Interviewer: The target is an acyl carrier protein from Actinomycetes, with this sequence: MTQVMSNRMNELREVVAEVLEVEPEEITETSHFVDDHDADSLRAIEILARLEKMYKIEIPQTELPKMENLRAVHDVVKQYAGWQD

The starting design is a minibinder of 69 residues: SPDLELDREIMRRIRPIAEQAEREVRAAAGAALAGDPGEEGERGTRRIVAVQIAQILYPYYRQLLRLLK

A model of the two together, with the target as the first chain:
């Protein structure tokens, strides 16, 4: 259970880091994608699209305001992918 | 992977349009506020602009992806 959470978080960190063109170590659970990593609208779109393909889910774009850091991304993906802890 | 390359291709094509739209929204927001919003105000504006433009563009992104297959 705990290891599954860590693996999921690491998967998300790697995807987000690749899109934002930063090293995964630069992203913490609470660092703000826009403020701390220079995300813009296109990066936000790319992150959302990658997550939808990776987990085979549909995330409404109305969730985008919540998805400001890695923790929030994890919580949204968990909701739509049906992850059980 | 081929899917990742296609996504990046679409991003390259629409990036100038998205950047121009962000500049125009930011300029309109600055004119409406009048005066200097400070660093905290500018940070908040950047967050809102990024999210609002992403919400507007995402349906078009998906549509372009389908057309380019």
């Amino acid at each position: 259970m705990t290891q599954v959470m860590s693996n999921r978080m690491n998967e998300l960190r790697e995807v987000v880091a690749e899109v934002l063109e930063v090293e995964p170590e630069e992203i913490t659970e609470t660092s703000h994608f826009v403020d701390d990593h220079d995300a813009d609208s296109l990066r936000a779109i790319e992150i959302l699209a990658r997550l939808e393909k990776m987990y085979k889910i549909e995330i409404p774009q109305t969730e985008l305001p919540k998805m400001e850091n890695l923790r929030a991304v994890h919580d949204v993906v968990k909701q739509y992918a049906g992850w059980q802890d | 992977s081929p899917d990742l390359e296609l996504d990046r291709e679409i991003m390259r094509r629409i990036r100038p349009i998205a950047e121009q739209a962000e500049r125009e929204v930011r300029a309109a927001a600055g004119a409406a506020l009048a005066g200097d919003p400070g660093e905290e105000g500018e940070r908040g504006t950047r967050r809102i602009v990024a999210v609002q433009i992403a919400q507007i563009l995402y349906p078009y992104y998906r549509q372009l992806l389908r057309l380019l297959k």

Where do they meet?

Designer: The binder lays two helices across target L42, I45 and A49, a hydrophobic patch bordered by charged residues such as E46, R50, E52 and K53. Its second helix also reaches target D35 at one end of the site, and Q61, L64 and P65 along the side. Every structure and outcome here is predicted, and none is measured.

Interviewer: Each trial is compared with the best design so far, the reference. What do R15K and A50S do together?

Designer: Predicted affinity falls. In the reference, binder R15 on the first helix lies against target L42, and binder A50 on the second against target D40. Lysine keeps the charge with a different shape, while serine adds a hydroxyl at a close contact. The variant cannot be placed reliably, and either swap could be responsible.

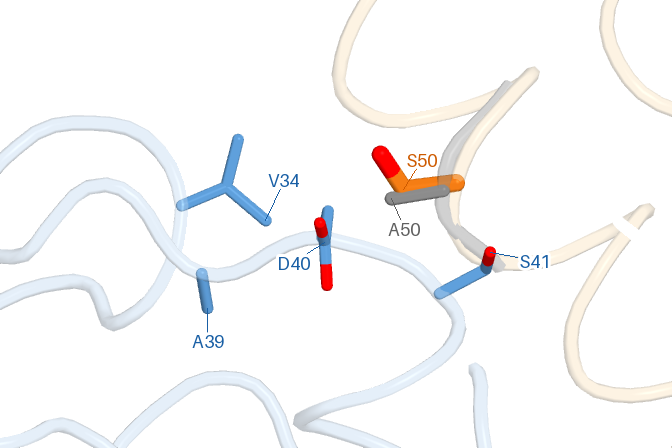
The binder's A50S swap, with the old side chain gray, the new one orange, and target V34, A39, D40 and S41 blue. Here and below, any dashes link polar atoms that lie close in one sampled model; a bond that most other predictions lack is treated as absent in the text.

Interviewer: And R15H alone?

Designer: Predicted affinity is about the same, so the start remains the reference. Histidine only grazes target L42, which suggests that arginine's fuller contact contributes little.

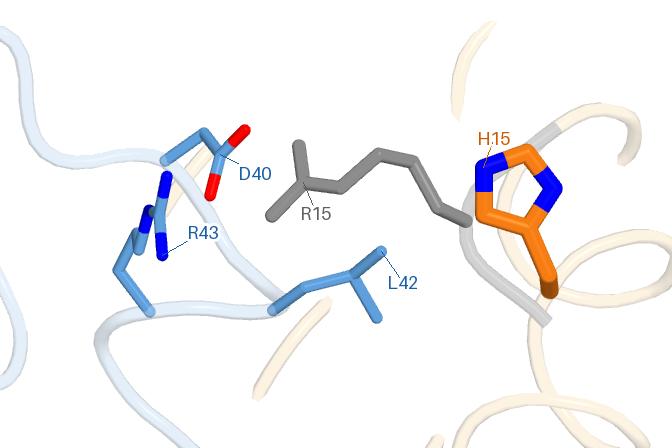
Binder R15H beside target D40, L42 and R43.

Interviewer: What about Q55R, in the second helix?

Designer: It is predicted to bind more weakly. Binder Q55 hydrogen-bonds to the backbone of target Q61 and rests against Q61, L64 and P65. Arginine's length or positive charge may fit poorly there, but no dependable structure emerges to show how.

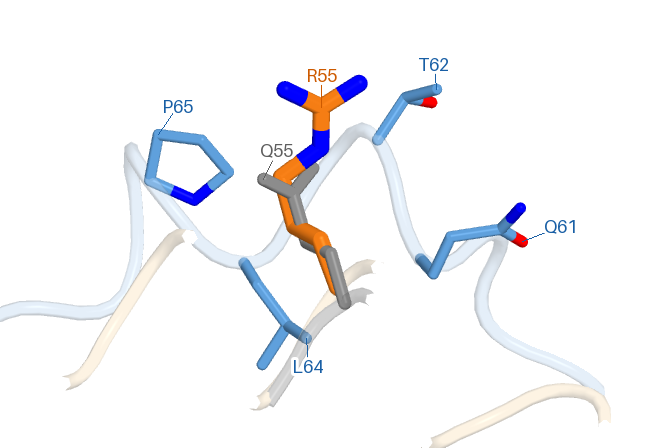
Binder Q55R among target Q61, T62, L64 and P65.

Interviewer: How does D3T fare with Q55E?

Designer: The pair is computed to be unfavorable, and its placement is uncertain. Binder D3 only brushes target K53 in the reference. Glutamate at binder position 55 keeps glutamine's shape but trades a hydrogen-bond donor for a negative charge. This trial cannot separate their effects.

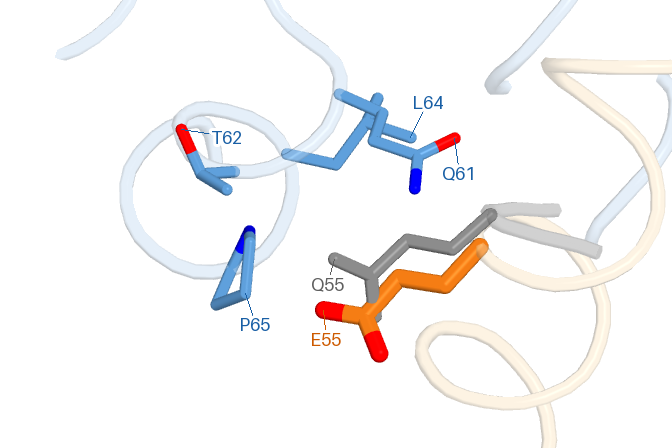
Binder Q55E near target Q61, T62, L64 and P65.

Interviewer: What does I14L do in the first helix?

Designer: Predicted affinity rises, and this variant becomes the reference. Both isomers touch target L42, while binder L57 loses its packing against target I45. Leucine's different branching may sit better in this setting, but the contacts don't explain the gain.

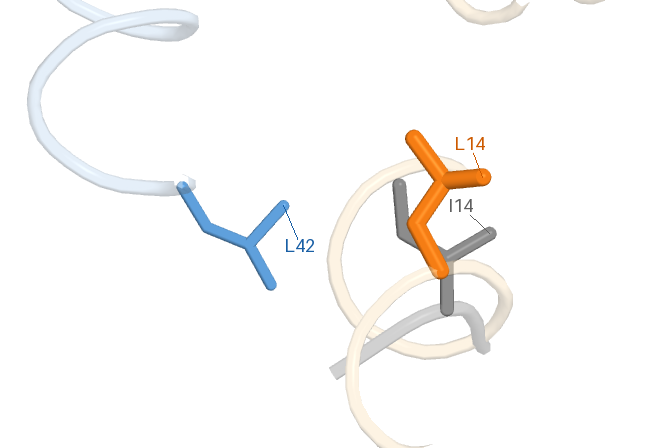
Binder I14L next to target L42.

Interviewer: And L57D with Y58I?

Designer: That is a large predicted loss, with no trustworthy arrangement of the complex. In the second helix, binder L57 skims target L42 and I45, while Y58 spreads over target I45, L48, A49, E52 and Q61 and hydrogen-bonds to E52. Putting a charge beside the hydrophobic patch and removing that broad ring could both be costly.

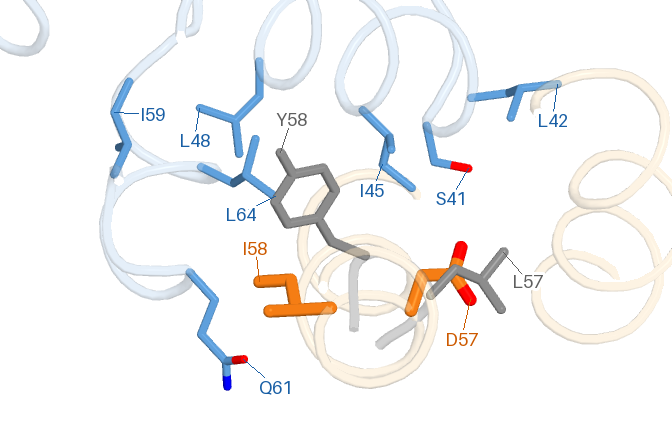
Binder L57D and Y58I with target S41, L42, I45, L48, I59, Q61 and L64.

Interviewer: What happens with L14Y and V51D?

Designer: Predicted affinity is far lower. Binder L14 meets target L42 in the reference, and binder V51 meets target P65. Tyrosine may be too bulky, or aspartate may pay for shedding water against a nonpolar ring. Both ideas are tentative, since the variant has no clear binding position.

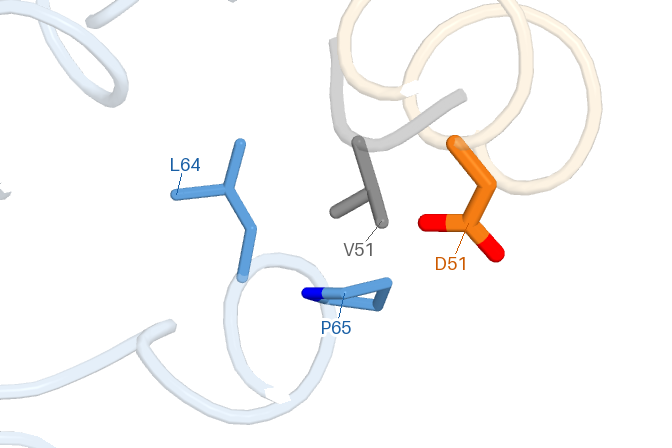
Binder V51D beside target L64 and P65.

Interviewer: What about D7I, in the first helix?

Designer: It is predicted to bind far more tightly, and joins I14L in the reference. Aspartate makes a salt bridge with target K53, whereas isoleucine settles against target A49 and R50. An exposed salt bridge competes with water, so covering alanine and the carbon stretch of arginine is plausibly worth more.

Contacts shift elsewhere too. Binder D3 meets target K53, binder R46 hydrogen-bonds to the backbone of target V34, and binder L57 reaches target S41. Binder E22 is no longer close to the like charge of target D40, and binder Y58 leaves target I45 and A49.

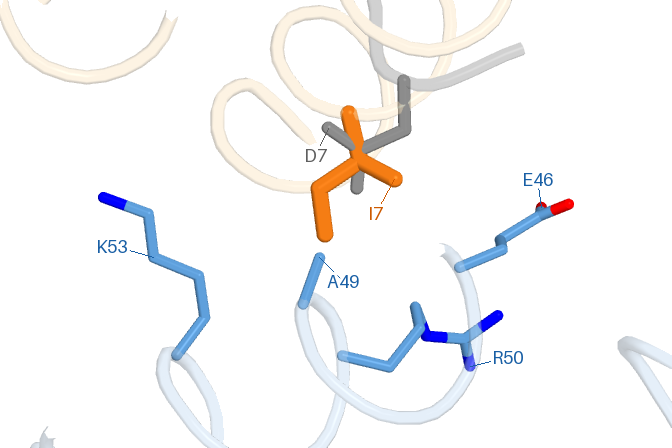
Binder D7I among target E46, A49, R50 and K53.

Interviewer: And K69Q, at the binder's tail?

Designer: Predicted affinity hardly moves, so the swap is not kept. Lysine has no lasting contact, and glutamine hydrogen-bonds to target K53. A bond from a flexible chain end probably adds little.

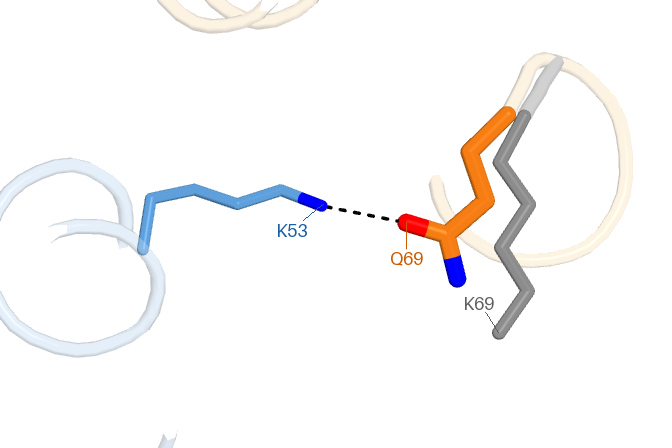
Binder K69Q near target K53.

Interviewer: What does Q55E do by itself?

Designer: It is computed to be neutral, and Q55 stays. Contact with target P65 goes, but a backbone hydrogen bond with target Q61 persists. That doesn't pin the earlier loss on D3T, because the reference has since changed.

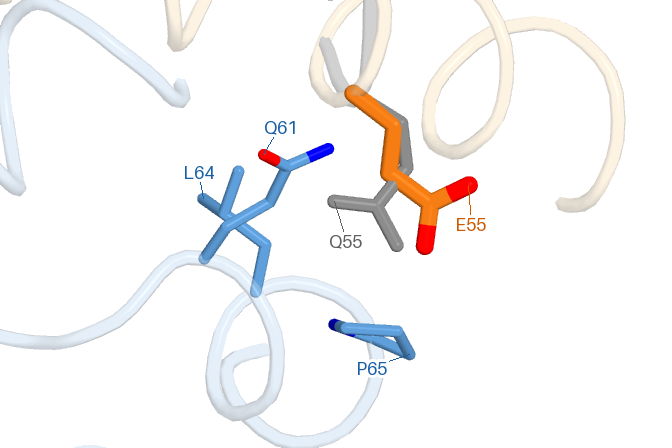
Binder Q55E with target Q61, L64 and P65.

Interviewer: How about L14I, restoring the starting residue?

Designer: Predicted affinity is level, so leucine stays. It now only grazes target L42 and I45, while isoleucine packs against both. Target L42 also gains binder M11 as a partner and loses binder L57. Leucine's earlier advantage seems to depend on the surrounding design.

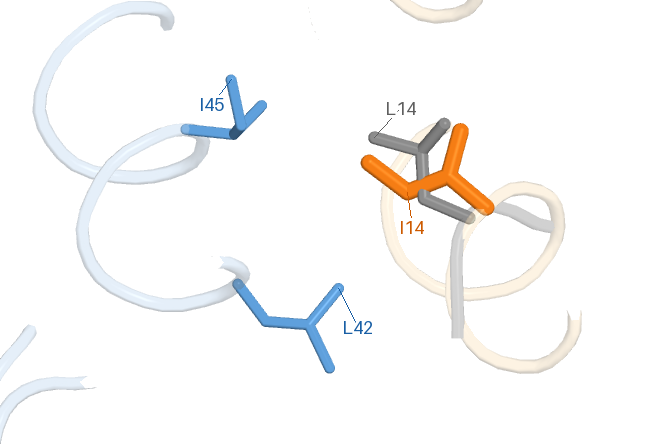
Binder L14I beside target L42 and I45.

Interviewer: And R46Q, in the second helix?

Designer: There is no appreciable predicted gain or loss, and the reference stands. Arginine rests on target V34, hydrogen-bonds to its backbone and forms a salt bridge with target D38. Glutamine scarcely reaches V34, so these peripheral interactions appear dispensable.

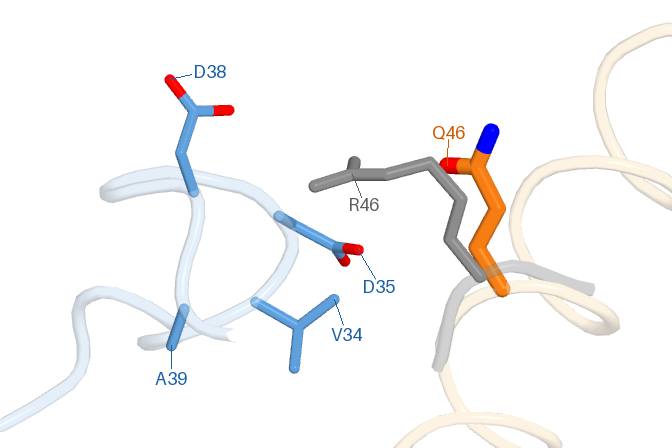
Binder R46Q near target V34, D35, D38 and A39.

Interviewer: What comes of L4F with Y58G?

Designer: Predicted affinity falls steeply. Phenylalanine extends binder position 4 from target R50 to K53 and M54 as well. Glycine, however, gives up tyrosine's packing against target L48, P60, Q61 and L64 and its bond to the I59 backbone, making only a backbone hydrogen bond to Q61. Binder R62 picks up the bond to target I59, but binder Q55 loses its bond to target Q61, and binder Y61 its packing on target L48 and E52. Removing the ring, with a helix-loosening glycine in its place, is the likelier cause, though neither swap is isolated.

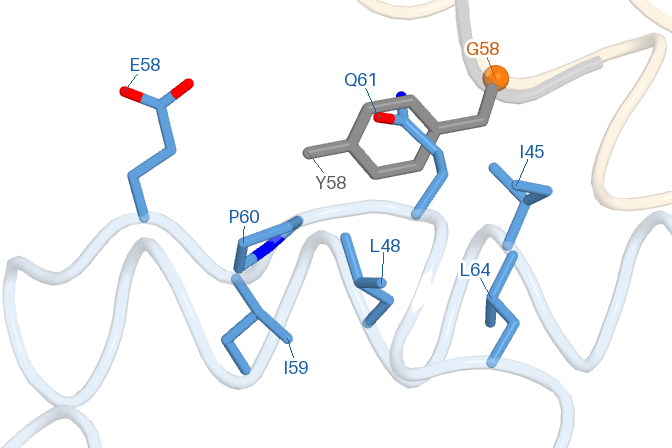
Binder Y58G among target I45, L48, E58, I59, P60, Q61 and L64.

Interviewer: What about Q55F?

Designer: It is predicted to bind about as tightly, and is not carried forward. Phenylalanine keeps the backbone bond with target Q61 and the contact with P65, and adds packing on Q61. In this reference, the side chain seems to matter little.

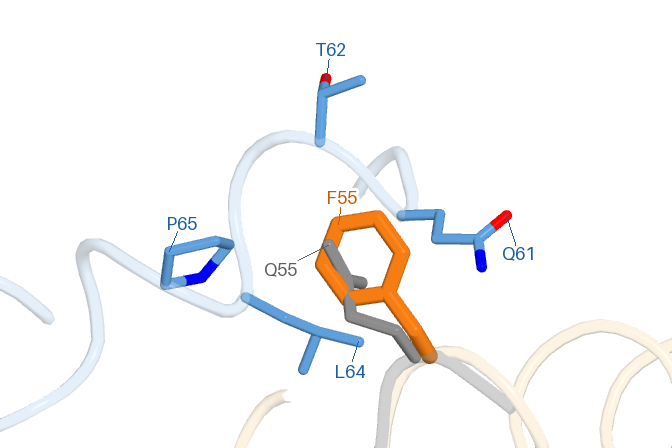
Binder Q55F beside target Q61, T62, L64 and P65.

Interviewer: And V51P?

Designer: Predicted affinity holds steady, so valine remains. Proline loses contact with target P65, while binder A54 gains one with target L64, perhaps compensating. Proline often disturbs a helix, but no net cost shows here.

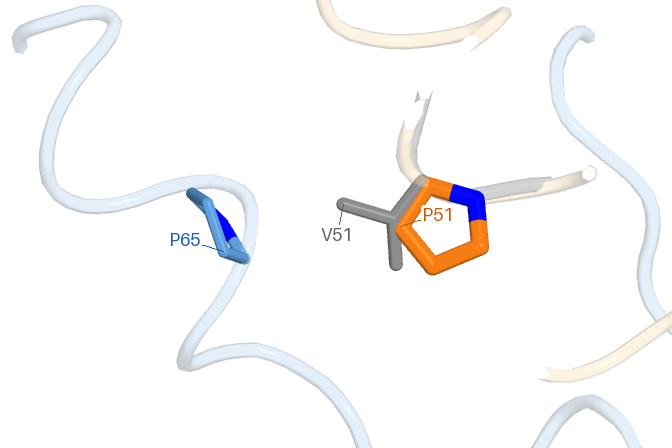
Binder V51P near target P65.

Interviewer: How does L4I fare?

Designer: It is computed to be neutral and is set aside. Either side chain lies against target R50, as suits their similar size. Binder R46 loses its bond to the backbone of target V34, again without evident cost.

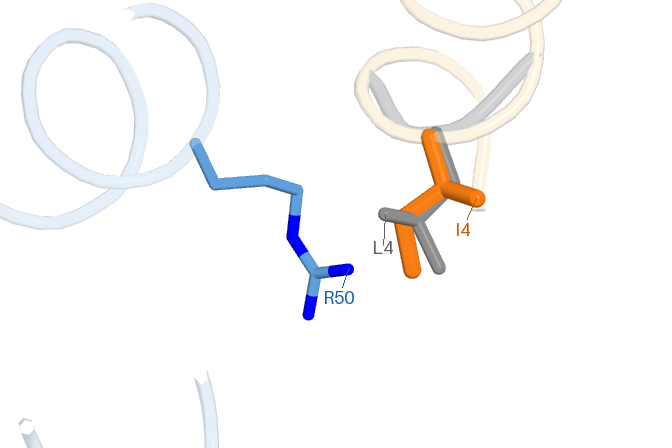
Binder L4I next to target R50.

Interviewer: What does M11I do in the first helix?

Designer: Predicted affinity is essentially unchanged, and methionine stays. Isoleucine touches the same target residues, I45 and E46, so a shorter, branched hydrophobic group can apparently serve.

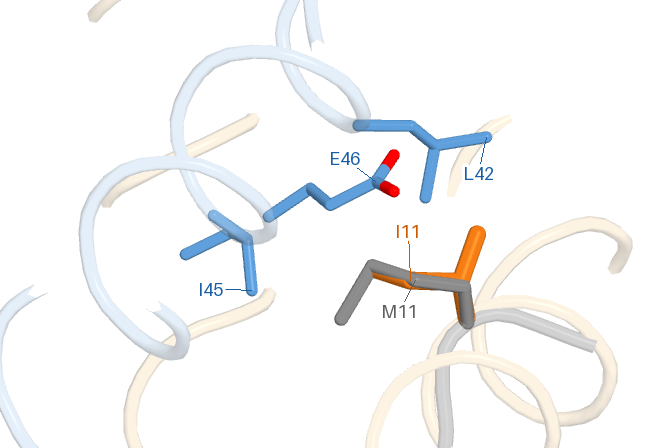
Binder M11I with target L42, I45 and E46.

Interviewer: And G30R with I53A?

Designer: Predicted affinity is higher, and both enter the reference. Binder position 30 makes no persistent target contact before or after, and alanine at 53 touches target S41 less than isoleucine does. Elsewhere, binder I7 gains target K53, binder M11 and L14 gain target L42, and binder R46 loses its bond to target V34. Both swaps favor helix formation and might steady the binder, but neither can take the credit alone.

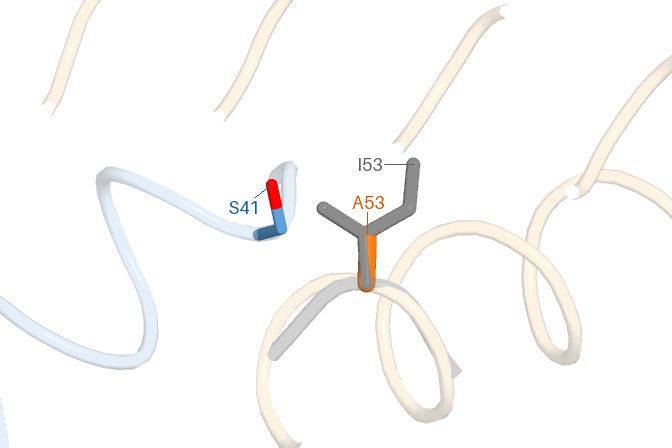
Binder I53A beside target S41.

Interviewer: What about M11L with R43S?

Designer: The pair is computed to be strongly unfavorable, and yields no convincing complex. Binder M11 spans target L42, I45 and E46, whereas binder R43 only skims target D35. Leucine might fit poorly, but isoleucine's earlier tolerance argues against a strict need for methionine, and serine might weaken the second helix. The cause remains open.

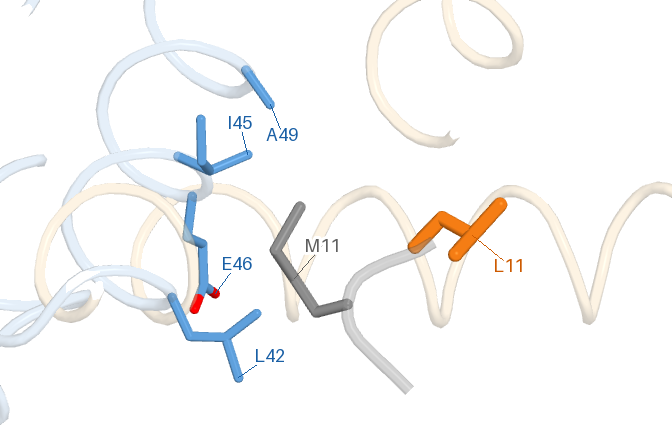
Binder M11L, laid onto the earlier design's pose, with target L42, I45, E46 and A49.

Interviewer: Which design ranks best overall?

Designer: The one carrying D7I, I14L, G30R and I53A, which has a confidently modelled interface and is predicted to bind far more tightly than the start: SPDLELIREIMRRLRPIAEQAEREVRAAARAALAGDPGEEGERGTRRIVAVQAAQILYPYYRQLLRLLK

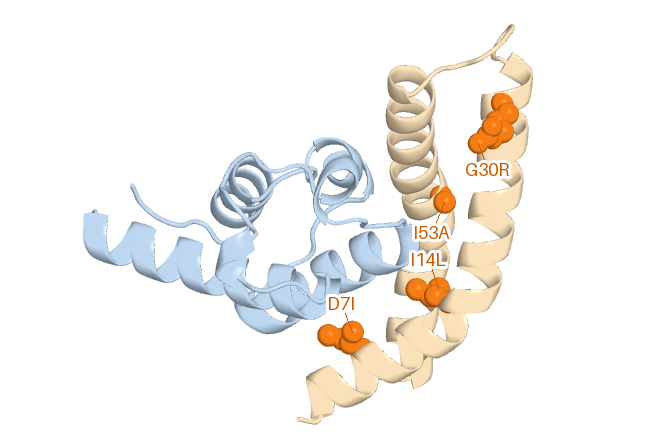
The whole final complex, with the target pale blue, the binder pale orange, and side chains that differ from the start as orange spheres.

Interviewer: What does this target want from a binder?

Designer: The predictions favor hydrophobic cover along the target helix bearing L42, I45 and A49. The clearest case is isoleucine over aspartate at binder position 7, alongside methionine or isoleucine at 11 and leucine or isoleucine at 14. On the binder's second helix, the favored design has small alanines at 50 and 54, leucine at 57, and tyrosines at 58 and 61 against target L48. It also has arginine at 30 and alanine at 53, supported only as a pair. Around that core, binder E22 hydrogen-bonds to target S41, binder R47 pairs with target D35, and binder R62 with target E52 and E58, though no swap tests these.

Binder positions 15, 46 and 69 tolerate some change, as does 55 once D7I is present, although arginine at 55 is unfavorable in the starting design. With the caution that the evidence comes from paired swaps, the predictions argue against removing the ring at binder position 58, placing aspartate at 51 or 57, putting a bulky ring at 14, or combining M11L with R43S.